Engineer: The target is small ribosomal subunit protein uS15 from the Terrabacteria group, possibly just one domain of it: MALSKELKAQLVQEFGKNAKDTGSTTVQIAILTKEIDQLNAHLAKNIHDFHSSRSLLIKVGQRRSLINYLKKNDVAAYEEVANKLGFRR

The starting design is a nanobody: EVQLVESGGGLVQPGGSLRLSCTASGMTSDNYWMGWYRQAPGNQRELAATILLTGSTYYADSVKGRFTISRDKNTVYLQMNSLKPEDTAVYYCHLALLSLRRPNIEYWGQGTQVTVSS

Co-folded model of the target and the binder:
């Protein structure tokens, strides 16, 4: 399920202000997180929708890769994005 | 093969509490969600609570505020407070194993009876 143009722009403004090399990474994590939230809400009511569950798996994998990149290369950026998006660990 | 081992059901008075647990084993990946469904006699099996792949939780309206689902690795718990007679049902642990190439595979526990009666 795709985000609105308005929400994407808001996320770019909020997370793209991280001027370090990881600015694009934090925006991508934020976008993926909101897309994952929308898919989770949909799938809670439509668990047999294979297209949505496949999309969920792909996005979770993509976000995991980006999070792991931040943890390795910019712990401060990771901690900031984790706090803003509600991650624990 | 995926196996689900449930515990915690029983008989309780209205207003009482029970805690269900379910431990999963044999999964071929970490891409699964777990939850609890329930089925009263003569009714369809319905979702009570689920904890999704990212840790987000979903509850049926009939149990919101009274039931809490939580997960510790491969074990899921359902804390049931303020139980009502209408909560009487067989509660089934549920696991959905997600796949990129095929529809989700669902696994079910044997079911545990929860009875709320004076």

How does it sit on the target?

Analyst: It has no reliably predicted placement, so its contacts are unknown. Every structure here, and every gain, loss or lack of change, is computed rather than measured. Numbering runs sequentially along each chain, without an antibody scheme.

Engineer: What does Thr54→Gly do in the binder's CDR2?

Analyst: Predicted affinity stays about level. Gly54 grazes the target's Arg63, but the substitution is not kept.

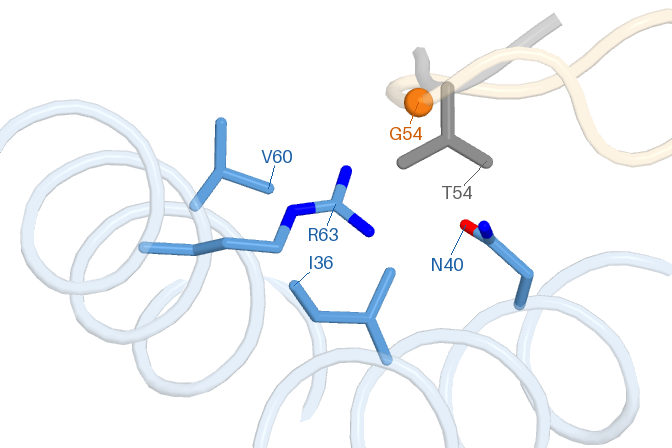
Thr54→Gly is shown with the old side chain in gray, the new residue in orange, and target Ile36, Asn40, Val60 and Arg63 in blue. Throughout, dashed lines are the polar contacts of just the one model drawn; the text goes by what most predictions agree on, which may be fewer bonds.

Engineer: What about Leu52→His together with Leu53→Phe, also in CDR2?

Analyst: The pair is predicted to impair binding, so both leucines stay. With no dependable placement, contacts cannot explain the loss or assign it to either substitution.

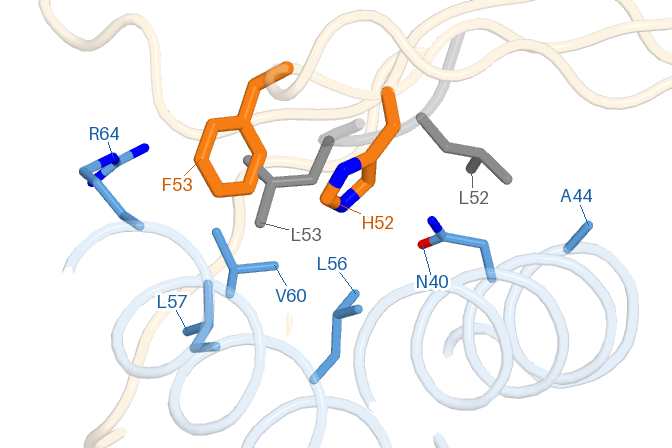
Leu52→His and Leu53→Phe are shown with target Asn40, Ala44, Leu56, Leu57, Val60 and Arg64.

Engineer: And Glu106→Asp in CDR3?

Analyst: Shortening this acidic side chain is computed to be neutral. The placement remains uncertain, and Glu106 stays.

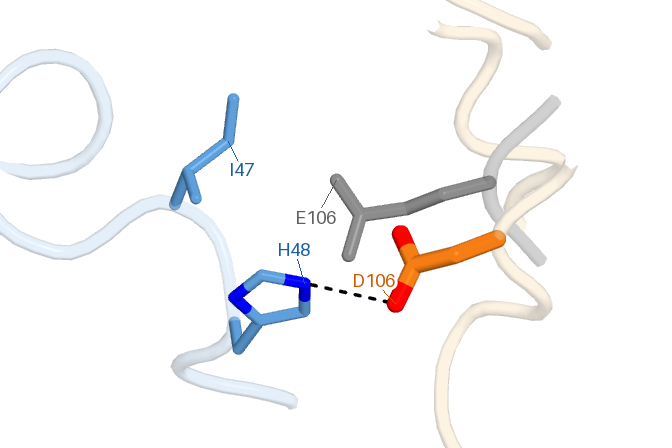
Glu106→Asp appears with target Ile47 and His48.

Engineer: Suppose CDR3 takes both Leu98→Asn and Asn104→Lys.

Analyst: Predicted affinity falls, and neither is kept. This variant also lacks a trustworthy placement, leaving the cause open.

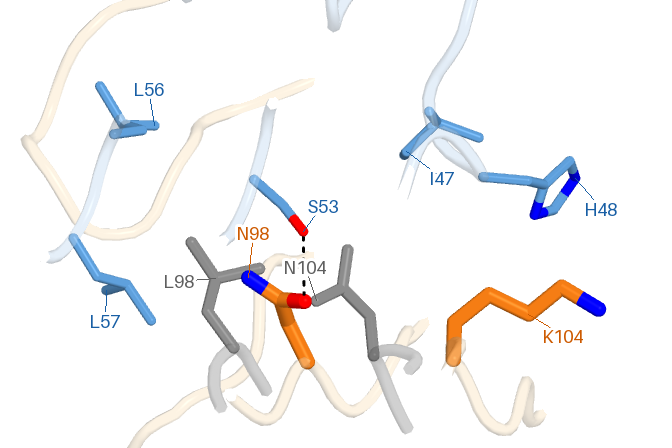
Leu98→Asn and Asn104→Lys are drawn with target Ile47, His48, Ser53, Leu56 and Leu57.

Engineer: How does Trp33→Gln in CDR1 fare alongside Arg101→Asn in CDR3?

Analyst: Predicted binding is about the same. Gln33 brushes the target's Ile47 and Asn101 its Phe50, perhaps too lightly to matter. Neither carries forward.

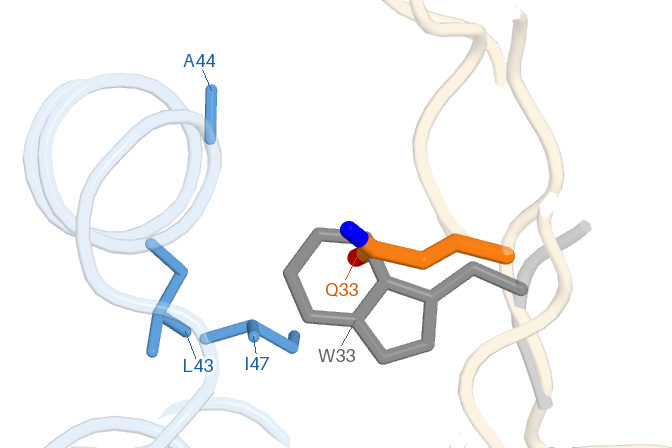
Trp33→Gln is shown with target Leu43, Ala44 and Ile47.

Engineer: What about Arg101→Lys alone, which preserves the positive charge?

Analyst: It is computed to make little difference and leaves the placement unresolved. Arg101 stays.

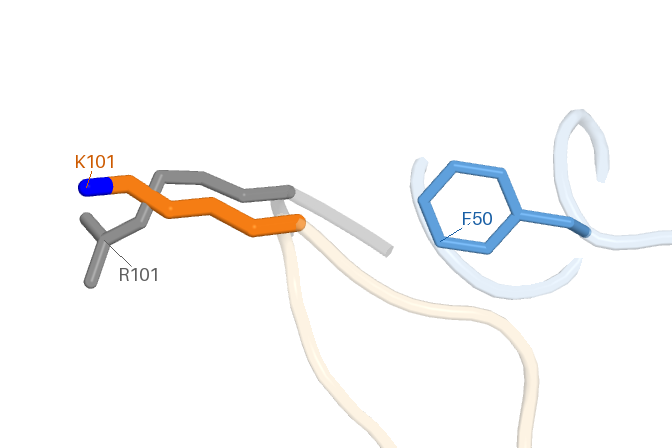
Arg101→Lys appears with target Phe50.

Engineer: Back in CDR2, what does Ser56→Asn do?

Analyst: Predicted affinity hardly moves. No contacts can be assigned to the small amide, and it is not kept.

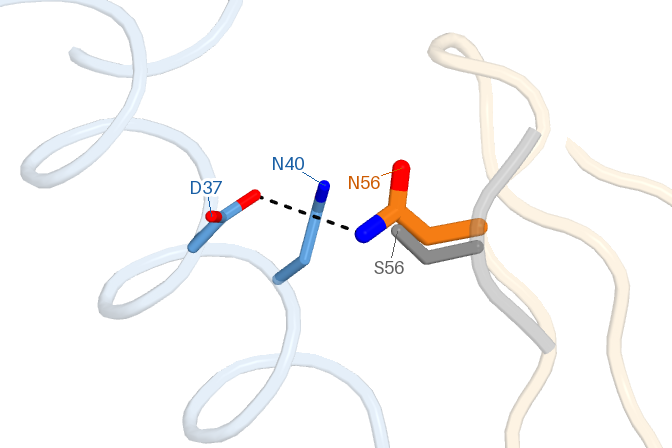
Ser56→Asn is drawn with target Asp37 and Asn40.

Engineer: And the longer amide, Ser56→Gln?

Analyst: That is computed to be neutral too, and is set aside. Gln56 only just reaches the target's Asn40.

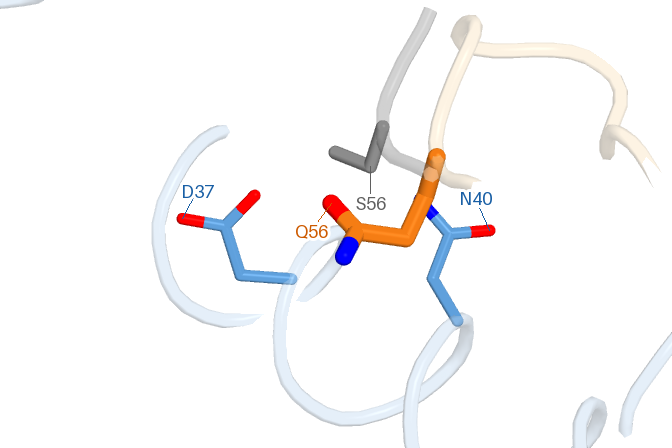
Ser56→Gln is shown with target Asp37 and Asn40.

Engineer: What if Ser56→Lys puts a charge there?

Analyst: Predicted binding is again unchanged, with no clear placement. The starting nanobody remains the best design so far.

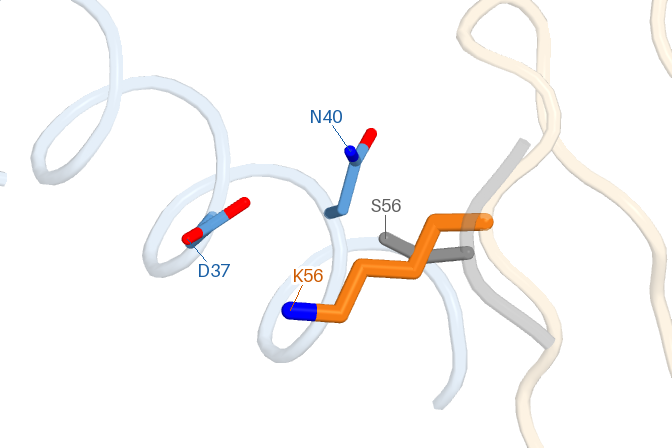
Ser56→Lys appears with target Asp37 and Asn40.

Engineer: How about Thr54→Gln in the same loop?

Analyst: It is predicted to improve binding, and this variant becomes the best design so far. Gln54 rests against the target's Val60 and hydrogen-bonds to Arg63, both helical residues. Glutamine probably supplies reach that threonine and glycine lack, with methylene groups for the valine and an amide oxygen for the arginine.

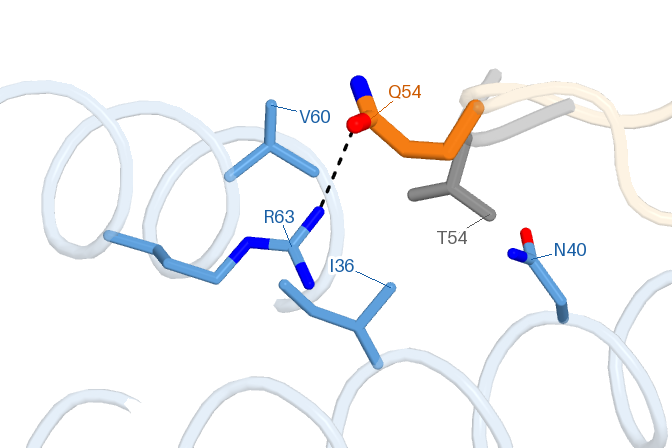
Thr54→Gln is drawn with target Ile36, Asn40, Val60 and Arg63.

Engineer: With Gln54 in place, what does Leu100→Trp do in CDR3?

Analyst: Leu100 lies against the target's Leu57 and makes a backbone hydrogen bond to its Arg54. The substitution is computed to be unfavorable, so leucine stays. The variant loses its defined placement, possibly because the bulky indole cannot fit while the backbone holds that bond.

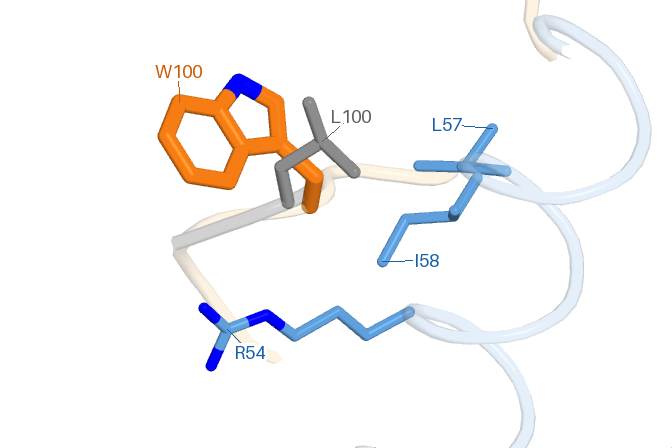
Leu100→Trp is shown with target Arg54, Leu57 and Ile58.

Engineer: What about Arg101→Tyr with Asn104→Pro?

Analyst: Arg101 skims the target's Phe50, while Asn104 hydrogen-bonds to its Ser53 and the backbone of its Ile47. Predicted affinity rises, and both substitutions join the best design so far. Tyr101 still only skims Phe50, whereas Pro104 sits against Ser53. The binder's Glu106 gains contact with target Ile47, and its Tyr58 loses contact with target Lys45. Proline may stiffen the loop enough to outweigh the lost hydrogen bonds, but this variant cannot separate the two substitutions.

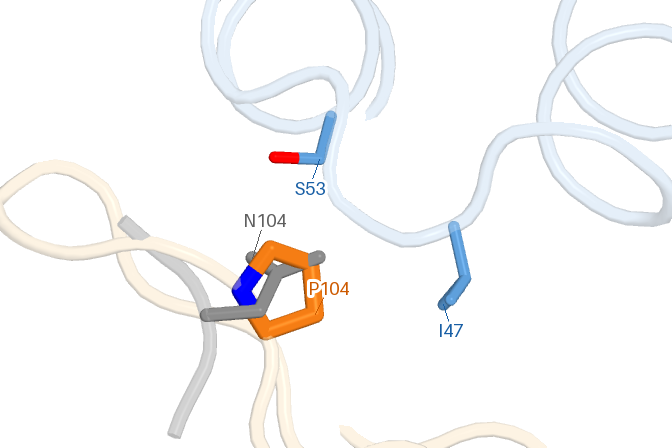
Asn104→Pro appears with target Ile47 and Ser53.

Engineer: Then what does Tyr101→Ser do to a residue that only skims Phe50?

Analyst: Predicted affinity holds steady, and Tyr101 is retained. Serine makes similarly faint contact with Phe50. The ring seems dispensable, which points indirectly to Pro104 as the source of the preceding gain.

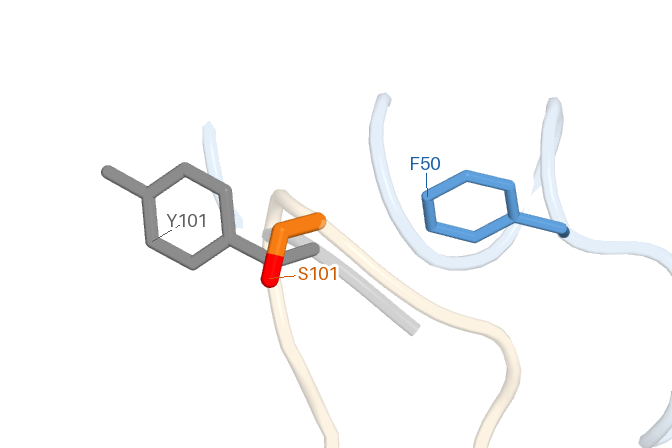
Tyr101→Ser is drawn with target Phe50.

Engineer: And Leu98→Trp combined with Glu106→Asp?

Analyst: Leu98 leans on the target's Leu57, and Glu106 on its Ile47. The pair is predicted to impair binding severely and is dropped. The nanobody can no longer be placed reliably. Tryptophan may crowd the helix, or aspartate may fall short of Ile47. Glu106→Asp is neutral in the starting design, but that design has no settled interface, so the blame remains uncertain.

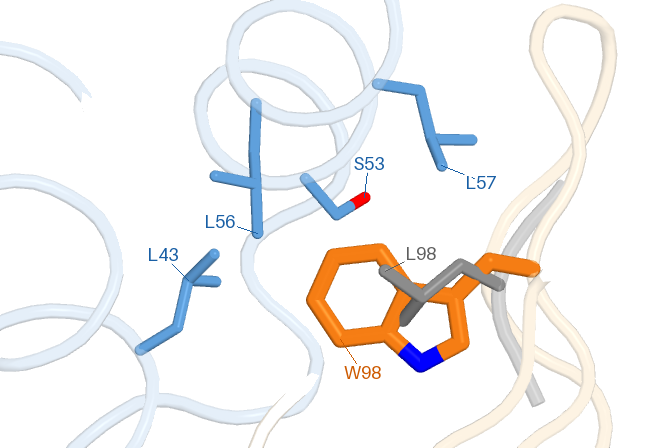
Leu98→Trp is shown with target Leu43, Ser53, Leu56 and Leu57.

Engineer: What happens with Trp33→Phe in CDR1?

Analyst: Trp33 contacts the target's Asn40, Leu43 and Ile47. The substitution is computed to be strongly favorable, giving a new best design so far. Phe33 nestles among target Leu43, Ile47 and Leu56. In the binder's CDR2, Leu52 now meets target Ala44, Leu53 makes a backbone hydrogen bond to Asn40, and Tyr58 regains Lys45, although Glu106 in CDR3 loses Ile47. The smaller ring probably fits this hydrophobic patch better and lets CDR2 move closer.

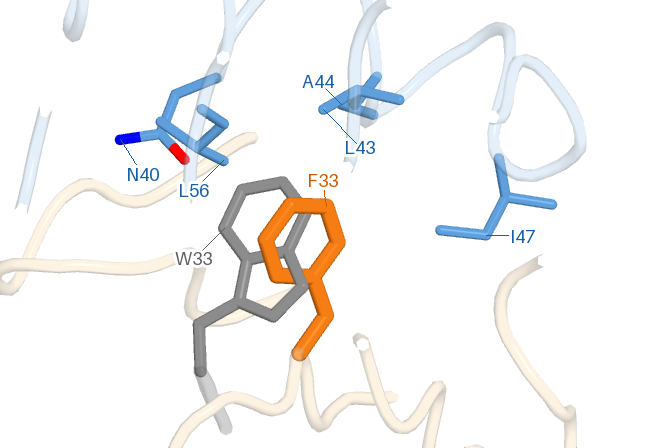
Trp33→Phe appears with target Asn40, Leu43, Ala44, Ile47 and Leu56.

Engineer: What if Phe33→Gln replaces that ring against Leu43, Ile47 and Leu56?

Analyst: Predicted affinity falls sharply, so Phe33 stays. Gln33 makes only glancing contact with target Asn40, Ile47 and Leu56. The CDR2 contacts just gained disappear, while Glu106 returns to Ile47. Being smaller than tryptophan is apparently not enough: the patch seems to need a nonpolar surface that fills it. The earlier neutral variant containing Gln33 probably has no established interface to lose.

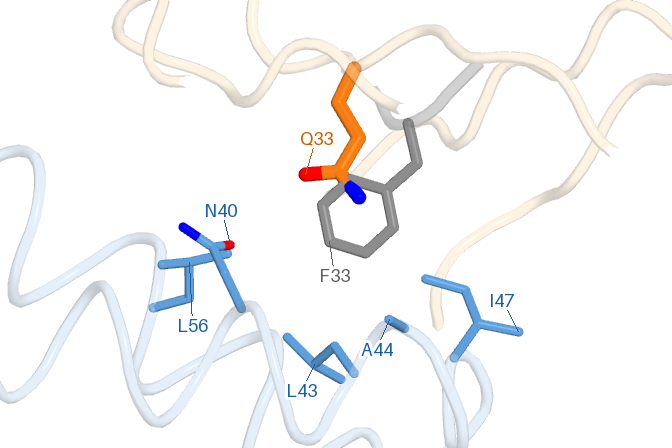
Phe33→Gln is drawn with target Asn40, Leu43, Ala44, Ile47 and Leu56.

Engineer: Which design is best overall?

Analyst: The one carrying Trp33→Phe, Thr54→Gln, Arg101→Tyr and Asn104→Pro: EVQLVESGGGLVQPGGSLRLSCTASGMTSDNYFMGWYRQAPGNQRELAATILLQGSTYYADSVKGRFTISRDKNTVYLQMNSLKPEDTAVYYCHLALLSLYRPPIEYWGQGTQVTVSS

Its predicted binding is far better than the starting design's, though confidence in the modelled interface is only moderate.

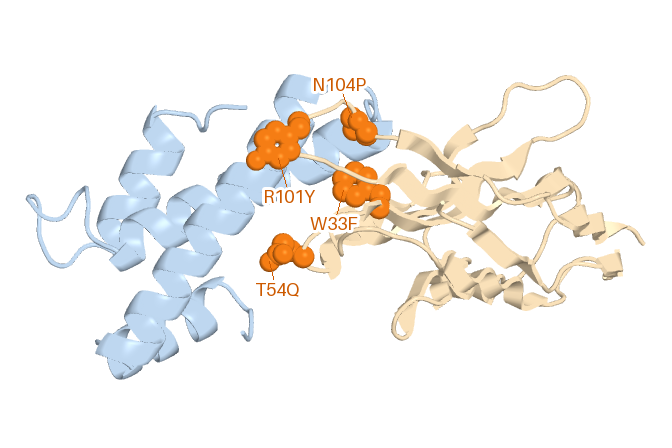
The whole final complex shows the target in pale blue and the binder in pale orange, with side chains that differ from the start as orange spheres.

Engineer: So what does this target want from a binder?

Analyst: The predictions favor medium-sized hydrophobic side chains against a largely helical surface. Phe33 covers the target's Leu43, Ile47 and Leu56, while Leu98 and Leu100 cover its Leu57. Leu52, Tyr58 and framework Leu47 gather around target Ala44, and the compact, rigid Pro104 meets target Ile47 and Ser53.

They also favor a long polar side chain at binder position 54, where glutamine reaches target Arg63. Further hydrogen bonds run from the backbones of Leu53 and Leu100 to target Asn40 and Arg54, respectively, and from Glu106 to target His48. Binder position 101 appears tolerant, as does 56, though the latter is varied only in the starting design.

The predictions argue against tryptophan at binder positions 33 and 100, and against glutamine in place of Phe33. They also disfavor His52 with Phe53, Asn98 with Lys104, and Trp98 with Asp106. Each of those pairs removes leucine from the eventual interface, so the cautious choice is to keep those leucines.